Nanobody replacements against ferrous iron transport protein A

The target is ferrous iron transport protein A from Gammaproteobacteria.

Target sequence: MDAAVAADNIVTLDHVPTWAQARITRIQGDKGLARRLLGLGLRVGSEITVLQQRRRGVVVASAGTRVALGSSVADKLLMQPLDQ

Starting nanobody, numbered sequentially along the chain: ELQLVESGGGLVQAGGSLTVSCAASGFTFSRYGVGWSRQAPGKERELVAYITTSGSTFYEDTVKGRFTISRDNAKNTLYLQMNSLKPEDTAMYYCARGGTIRNGEPYWGQGTQVTVSG

In silico complex, binder last:
Amino acid sequence: MDAAVAADNIVTLDHVPTWAQARITRIQGDKGLARRLLGLGLRVGSEITVLQQRRRGVVVASAGTRVALGSSVADKLLMQPLDQ
Amino acid sequence: ELQLVESGGGLVQAGGSLTVSCAASGFTFSRYGVGWSRQAPGKERELVAYITTSGSTFYEDTVKGRFTISRDNAKNTLYLQMNSLKPEDTAMYYCARGGTIRNGEPYWGQGTQVTVSG
């Protein structure tokens, strides 16, 4: 698994393992993506737990809410590890 | 040496209650999310409940309202209080340390059997 950004073990969301906790540190995309994610309760600083990695995307828990994200979204969320 | 040791399983009547515990060692417990999974014979392992380093919780829908996960970081211990037990809850219950970006998949304990009769 390659990190999308090398520093401090930062990876895109599609490379975060199951049950790992991570924080969204950057959203790589346009403001429309950031707005759509905010409508789902996800923004820079949001802490998430990956519940399931799928071929077409990822299911996360954020603030007790389950959110499903497609792979084209997941590969644009840069994640900082929270548990090490 | 990293270890997760489950205990507290047993036979209980439907409608009853049971608490299972997990003693953790060999890693800094407070820095990991932890949780419970279960597996019935012939079925896939499924997430039951998960608690984050900050204390936030997640529950599988069929156990929500009946099961309560908690952690005691001072004792390196994870708990699952199970109330209103049903025969469908019969399974081997496994404690797990959540996966990490650095190390990949979750680490699992050996499990404790919960059998709900009636």

Every structure and outcome here comes from computed predictions, not measured affinities.

1. The starting binder has no reliable placement on the target, so its CDR2 residue T53 has no assignable contacts. What does T53→N do? Result: The rank is essentially unchanged, and the start remains the running best. The mutant cannot be placed reliably either.

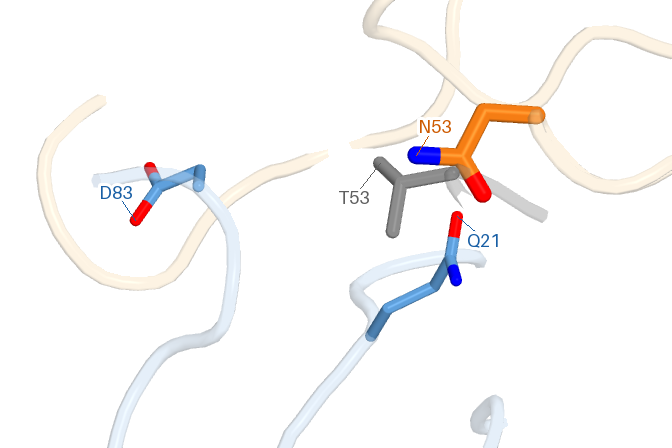
T53→N near target Q21 and D83, with the old side chain gray, the new one orange and target residues blue. Here and below, any dashes link polar atoms that lie close in one sampled model; the discussion ignores those that don't recur across predictions.

2. How does T53→S + F58→N fare, when neither CDR2 residue has established partners? Result: It ranks lower and is dropped. Its position remains uncertain, so contacts cannot explain the decline.

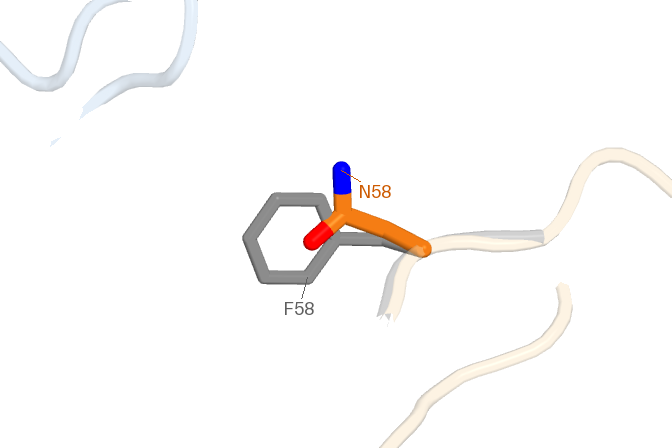
F58→N, with the old binder overlaid on the new pose and no target residue near enough to draw.

3. Binder T52 in CDR2 and N103 in CDR3 also lack defined contacts. What follows from T52→F + N103→G? Result: The pair is predicted to improve binding greatly and becomes the running best. F52 lies against target Q21, E47, I48 and T49, while G103 makes no consistent contact. The ring plausibly anchors the binder on these strands, but neither replacement is tested alone.

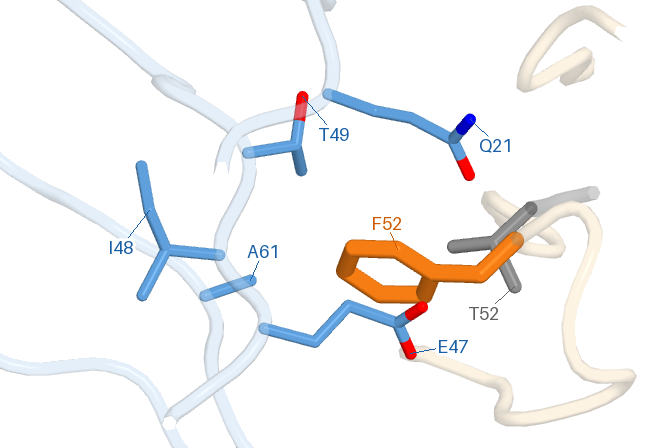
T52→F beside target Q21, E47, I48 and T49.

4. Binder F58 rests on target L51, A61, G64, T65 and R66, while E105 in CDR3 grazes target T18. What about F58→M + E105→Y? Result: The mutant is far inferior by the score. It has no dependable placement, perhaps because methionine cannot reproduce the ring's broad contact, though Y105 may contribute.

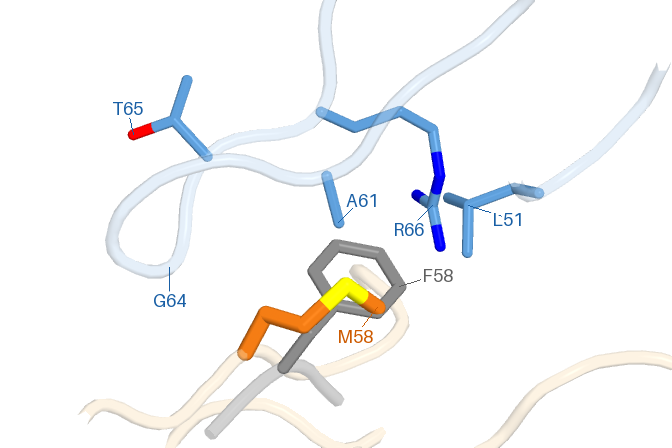
F58→M among target L51, A61, G64, T65 and R66.

5. Binder Y50 in CDR2 hydrogen-bonds to the backbone of target W19 and contacts W19, Q21 and T49. How does Y50→E compare? Result: It ranks lower. E50 keeps none of that packing and only hydrogen-bonds to target T49. Neighboring contacts shift, with binder F52 leaving target Q21 and T49 for S62, which suggests that tyrosine helps seat CDR2.

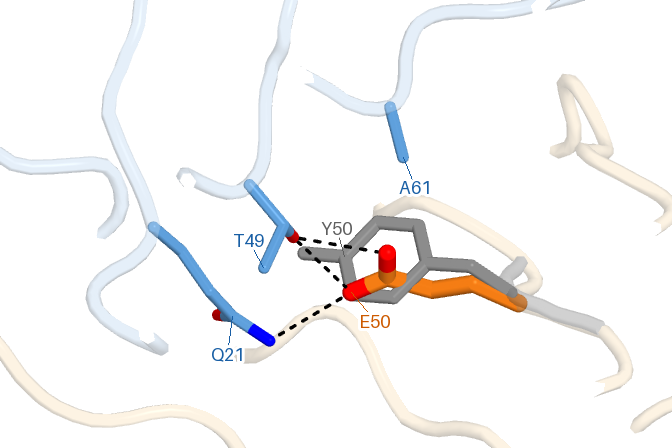
Y50→E near target Q21, T49 and A61, with the old binder overlaid on the new pose.

6. Binder I101 in CDR3 meets target V11, V16 and P81. What is the effect of I101→V? Result: Superior by the score, this mutant becomes the running best. Valine keeps target V11 and P81 but loses V16. Binder L47 gains target L51, while binder R31 and Y50 lose target Q84 and Q21, respectively. The shorter side chain may let the binder settle differently, but the contacts give no clear explanation.

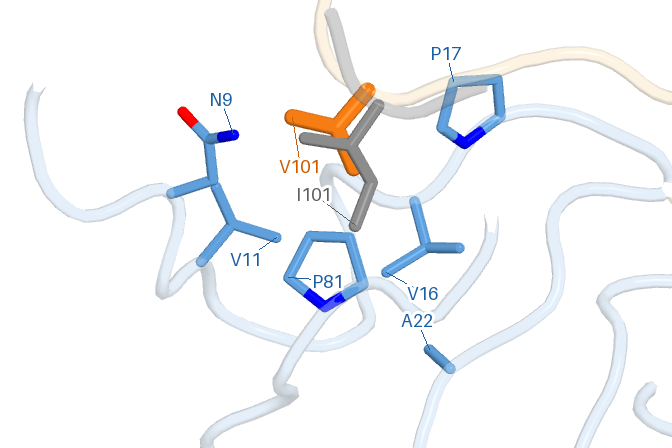
I101→V near target V11, V16 and P81.

7. Binder G33 in CDR1 makes only glancing contact with target Q21. What happens with G33→L? Result: The replacement is predicted to impair binding severely. No reliable arrangement remains, possibly because there is no room for leucine.

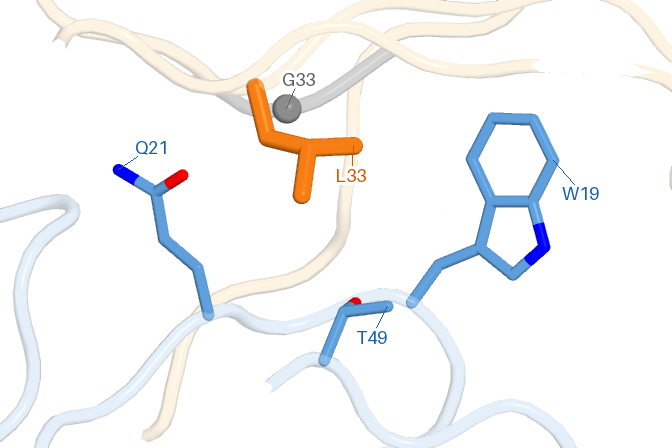
G33→L beside target W19, Q21 and T49.

8. At the same glycine beside target Q21, how does the polar replacement G33→N do? Result: It ranks far lower. Placement again becomes uncertain. With polar and nonpolar side chains faring alike, the site probably needs glycine's small size or backbone freedom.

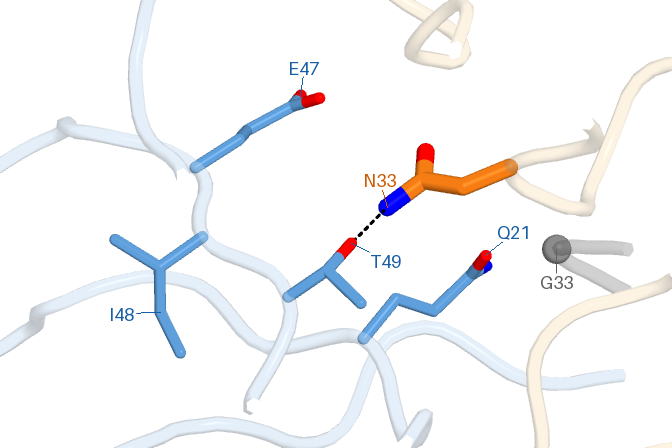
G33→N near target Q21, E47, I48 and T49.

9. Binder G104 in CDR3 brushes target P17. Where does G104→V rank? Result: Lower than the running best. Valine finds no lasting partner, and binder P106 loses target T18, although binder R31 and V101 gain target Q84 and V16, respectively. A branched residue may distort the loop.

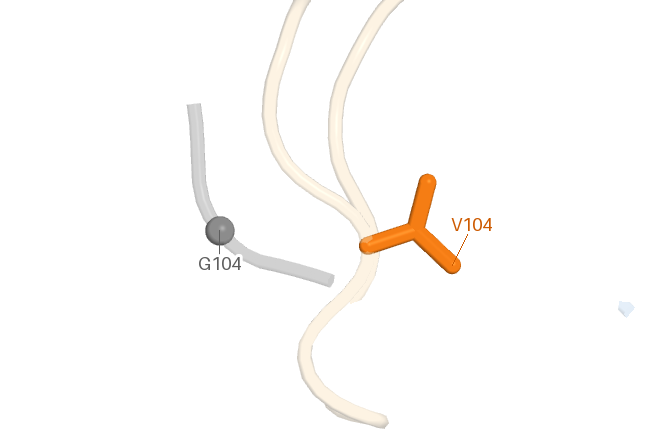
G104→V, with the old binder overlaid on the new pose and no target residue within drawing range.

10. Binder G35 in CDR1 lightly touches target W19, and binder F58 covers target L51, A61 and G64 to R66. What does G35→S + F58→R yield? Result: A mutant far inferior by the score. It cannot be placed with confidence. Crowding at target W19 or a positive charge beside target R66 could each be responsible.

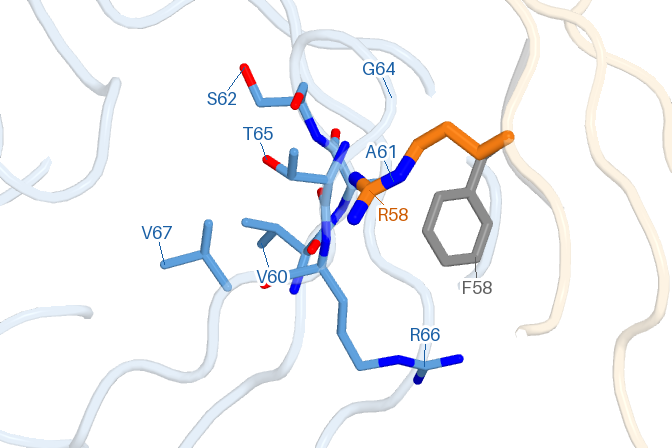
F58→R near target A61, T65 and R66, with the mutant overlaid on the earlier pose.

11. Binder F52 sits against target Q21, I48 and T49, and binder V101 against target V11 and P81. How does F52→Y + V101→I fare? Result: It ranks far lower and loses its defined placement. The third mutant has a defined interface and differs only at position 52, so the added hydroxyl is implicated, perhaps because it is crowded or buried without a partner.

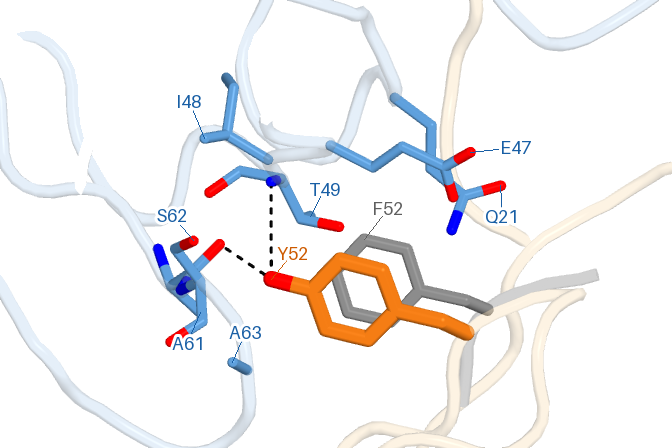
F52→Y near target Q21, E47, I48, T49 and A61.

12. In the running best, Y50 contacts target W19 and T49, hydrogen-bonding to the W19 backbone and to T49. What does Y50→F do? Result: It is predicted to impair binding sharply. The ring still lies against target W19 and T49 and adds Q21, but both hydrogen bonds vanish. Polar bonding therefore seems central, consistent with the milder decline for glutamate, which bonds to T49.

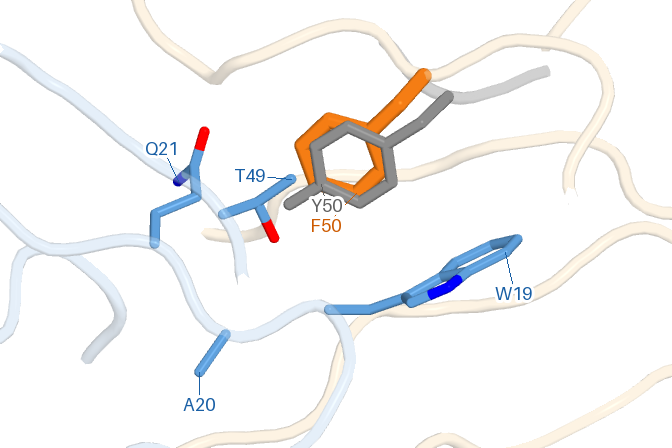
Y50→F beside target W19, A20, Q21 and T49.

13. Binder T53 leans on target Q21 and hydrogen-bonds to it through both backbone and side chain. What comes of T53→K? Result: By the score, it is far inferior. Lysine keeps the backbone bond but reaches over to target L82, touching it and bonding to its backbone. This apparently cannot replace threonine's short-range hold on Q21.

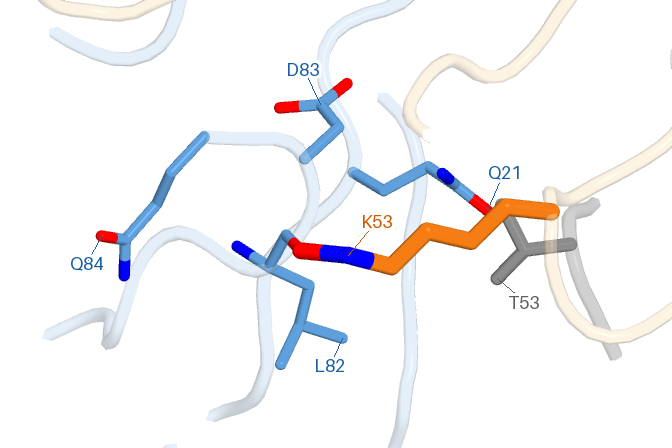
T53→K near target Q21, L82, D83 and Q84.

14. Binder Y32 in CDR1 skims target Q21 and D83, while binder V101 contacts target V11 and P81. How does Y32→D + V101→F compare? Result: It ranks lower. D32 only grazes target Q21. F101 leaves target V11, spreads across V16, P17, A20, A22, P81 and D83, and makes a backbone hydrogen bond to D83. New polar contacts include a salt bridge from binder R102 to target D83, but binder Y50 loses its bond to target T49. That loss may outweigh the gains, though the replacements cannot be judged separately.

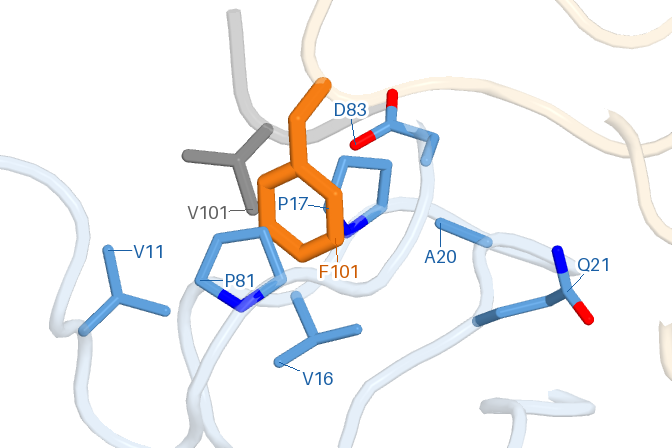
V101→F among target V11, V16, P17, A20, P81 and D83.

15. Binder R31 in CDR1 has marginal contact with target Q21, L82 and D83, and binder F58 occupies the target patch around L51 and R66. What about R31→L + F58→R? Result: The pair is predicted to impair binding greatly. No trustworthy placement emerges. Both R58 mutants behave this way, hinting at repulsion from target R66, but each carries another replacement.

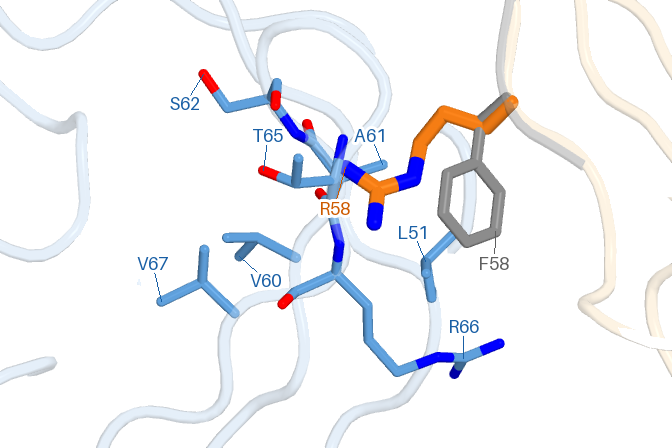
F58→R near target L51, A61, T65 and R66, with the mutant overlaid on the earlier pose.

16. Binder G35 just reaches target W19, and binder F52 lies on target Q21, I48 and T49. What follows from G35→H + F52→N? Result: The mutant ranks far lower. Its placement is unresolved. Histidine may crowd target W19, asparagine may offer too little nonpolar surface, or both.

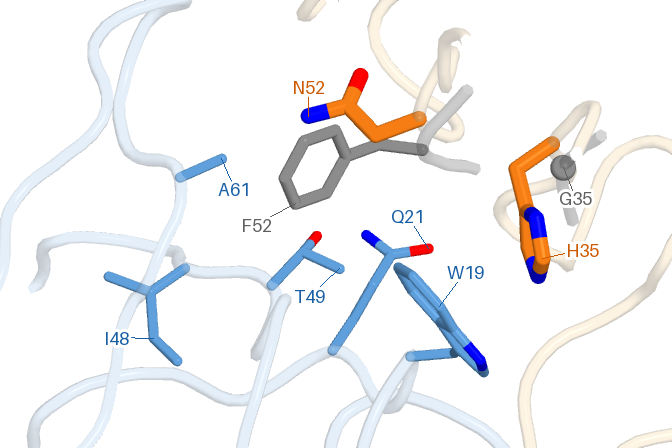
G35→H + F52→N near target W19, Q21, I48, T49 and A61.

The overall best is the sixth mutant, carrying T52→F + I101→V + N103→G. It ranks far higher than the start, and its predicted interface is moderately confident.

Final sequence: ELQLVESGGGLVQAGGSLTVSCAASGFTFSRYGVGWSRQAPGKERELVAYIFTSGSTFYEDTVKGRFTISRDNAKNTLYLQMNSLKPEDTAMYYCARGGTVRGGEPYWGQGTQVTVSG

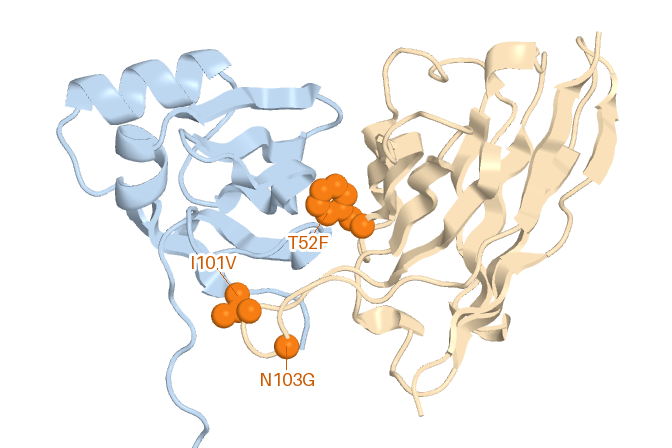
The final complex, with the target pale blue, the binder pale orange and side chains that differ from the start as orange spheres.

The predictions favor a binder whose CDR2 lies across the target's strands. Position 50 suits tyrosine, whose hydroxyl bonds to target W19 and T49. Position 52 suits phenylalanine against target Q21, I48 and T49, and position 53 a short hydrogen-bonding threonine at target Q21. Phenylalanine at 58 covers the target patch around L51 and R66, although it is never replaced alone.

In CDR3, the predictions favor a compact valine at 101 against target V11 and P81; glycine at 103 is retained without separate evidence of benefit. Untested supporting contacts include binder L47, A96 and W108 around target W19, a backbone bond from binder G99 to target T18, and a salt bridge from binder E60 to target R66.

The changes to avoid in the binder, by these predictions, are enlarging G33 or G104, removing the hydroxyl at 50, adding one at 52 and placing lysine at 53. Less certainly, they also include enlarging G35 and giving up the ring at 58.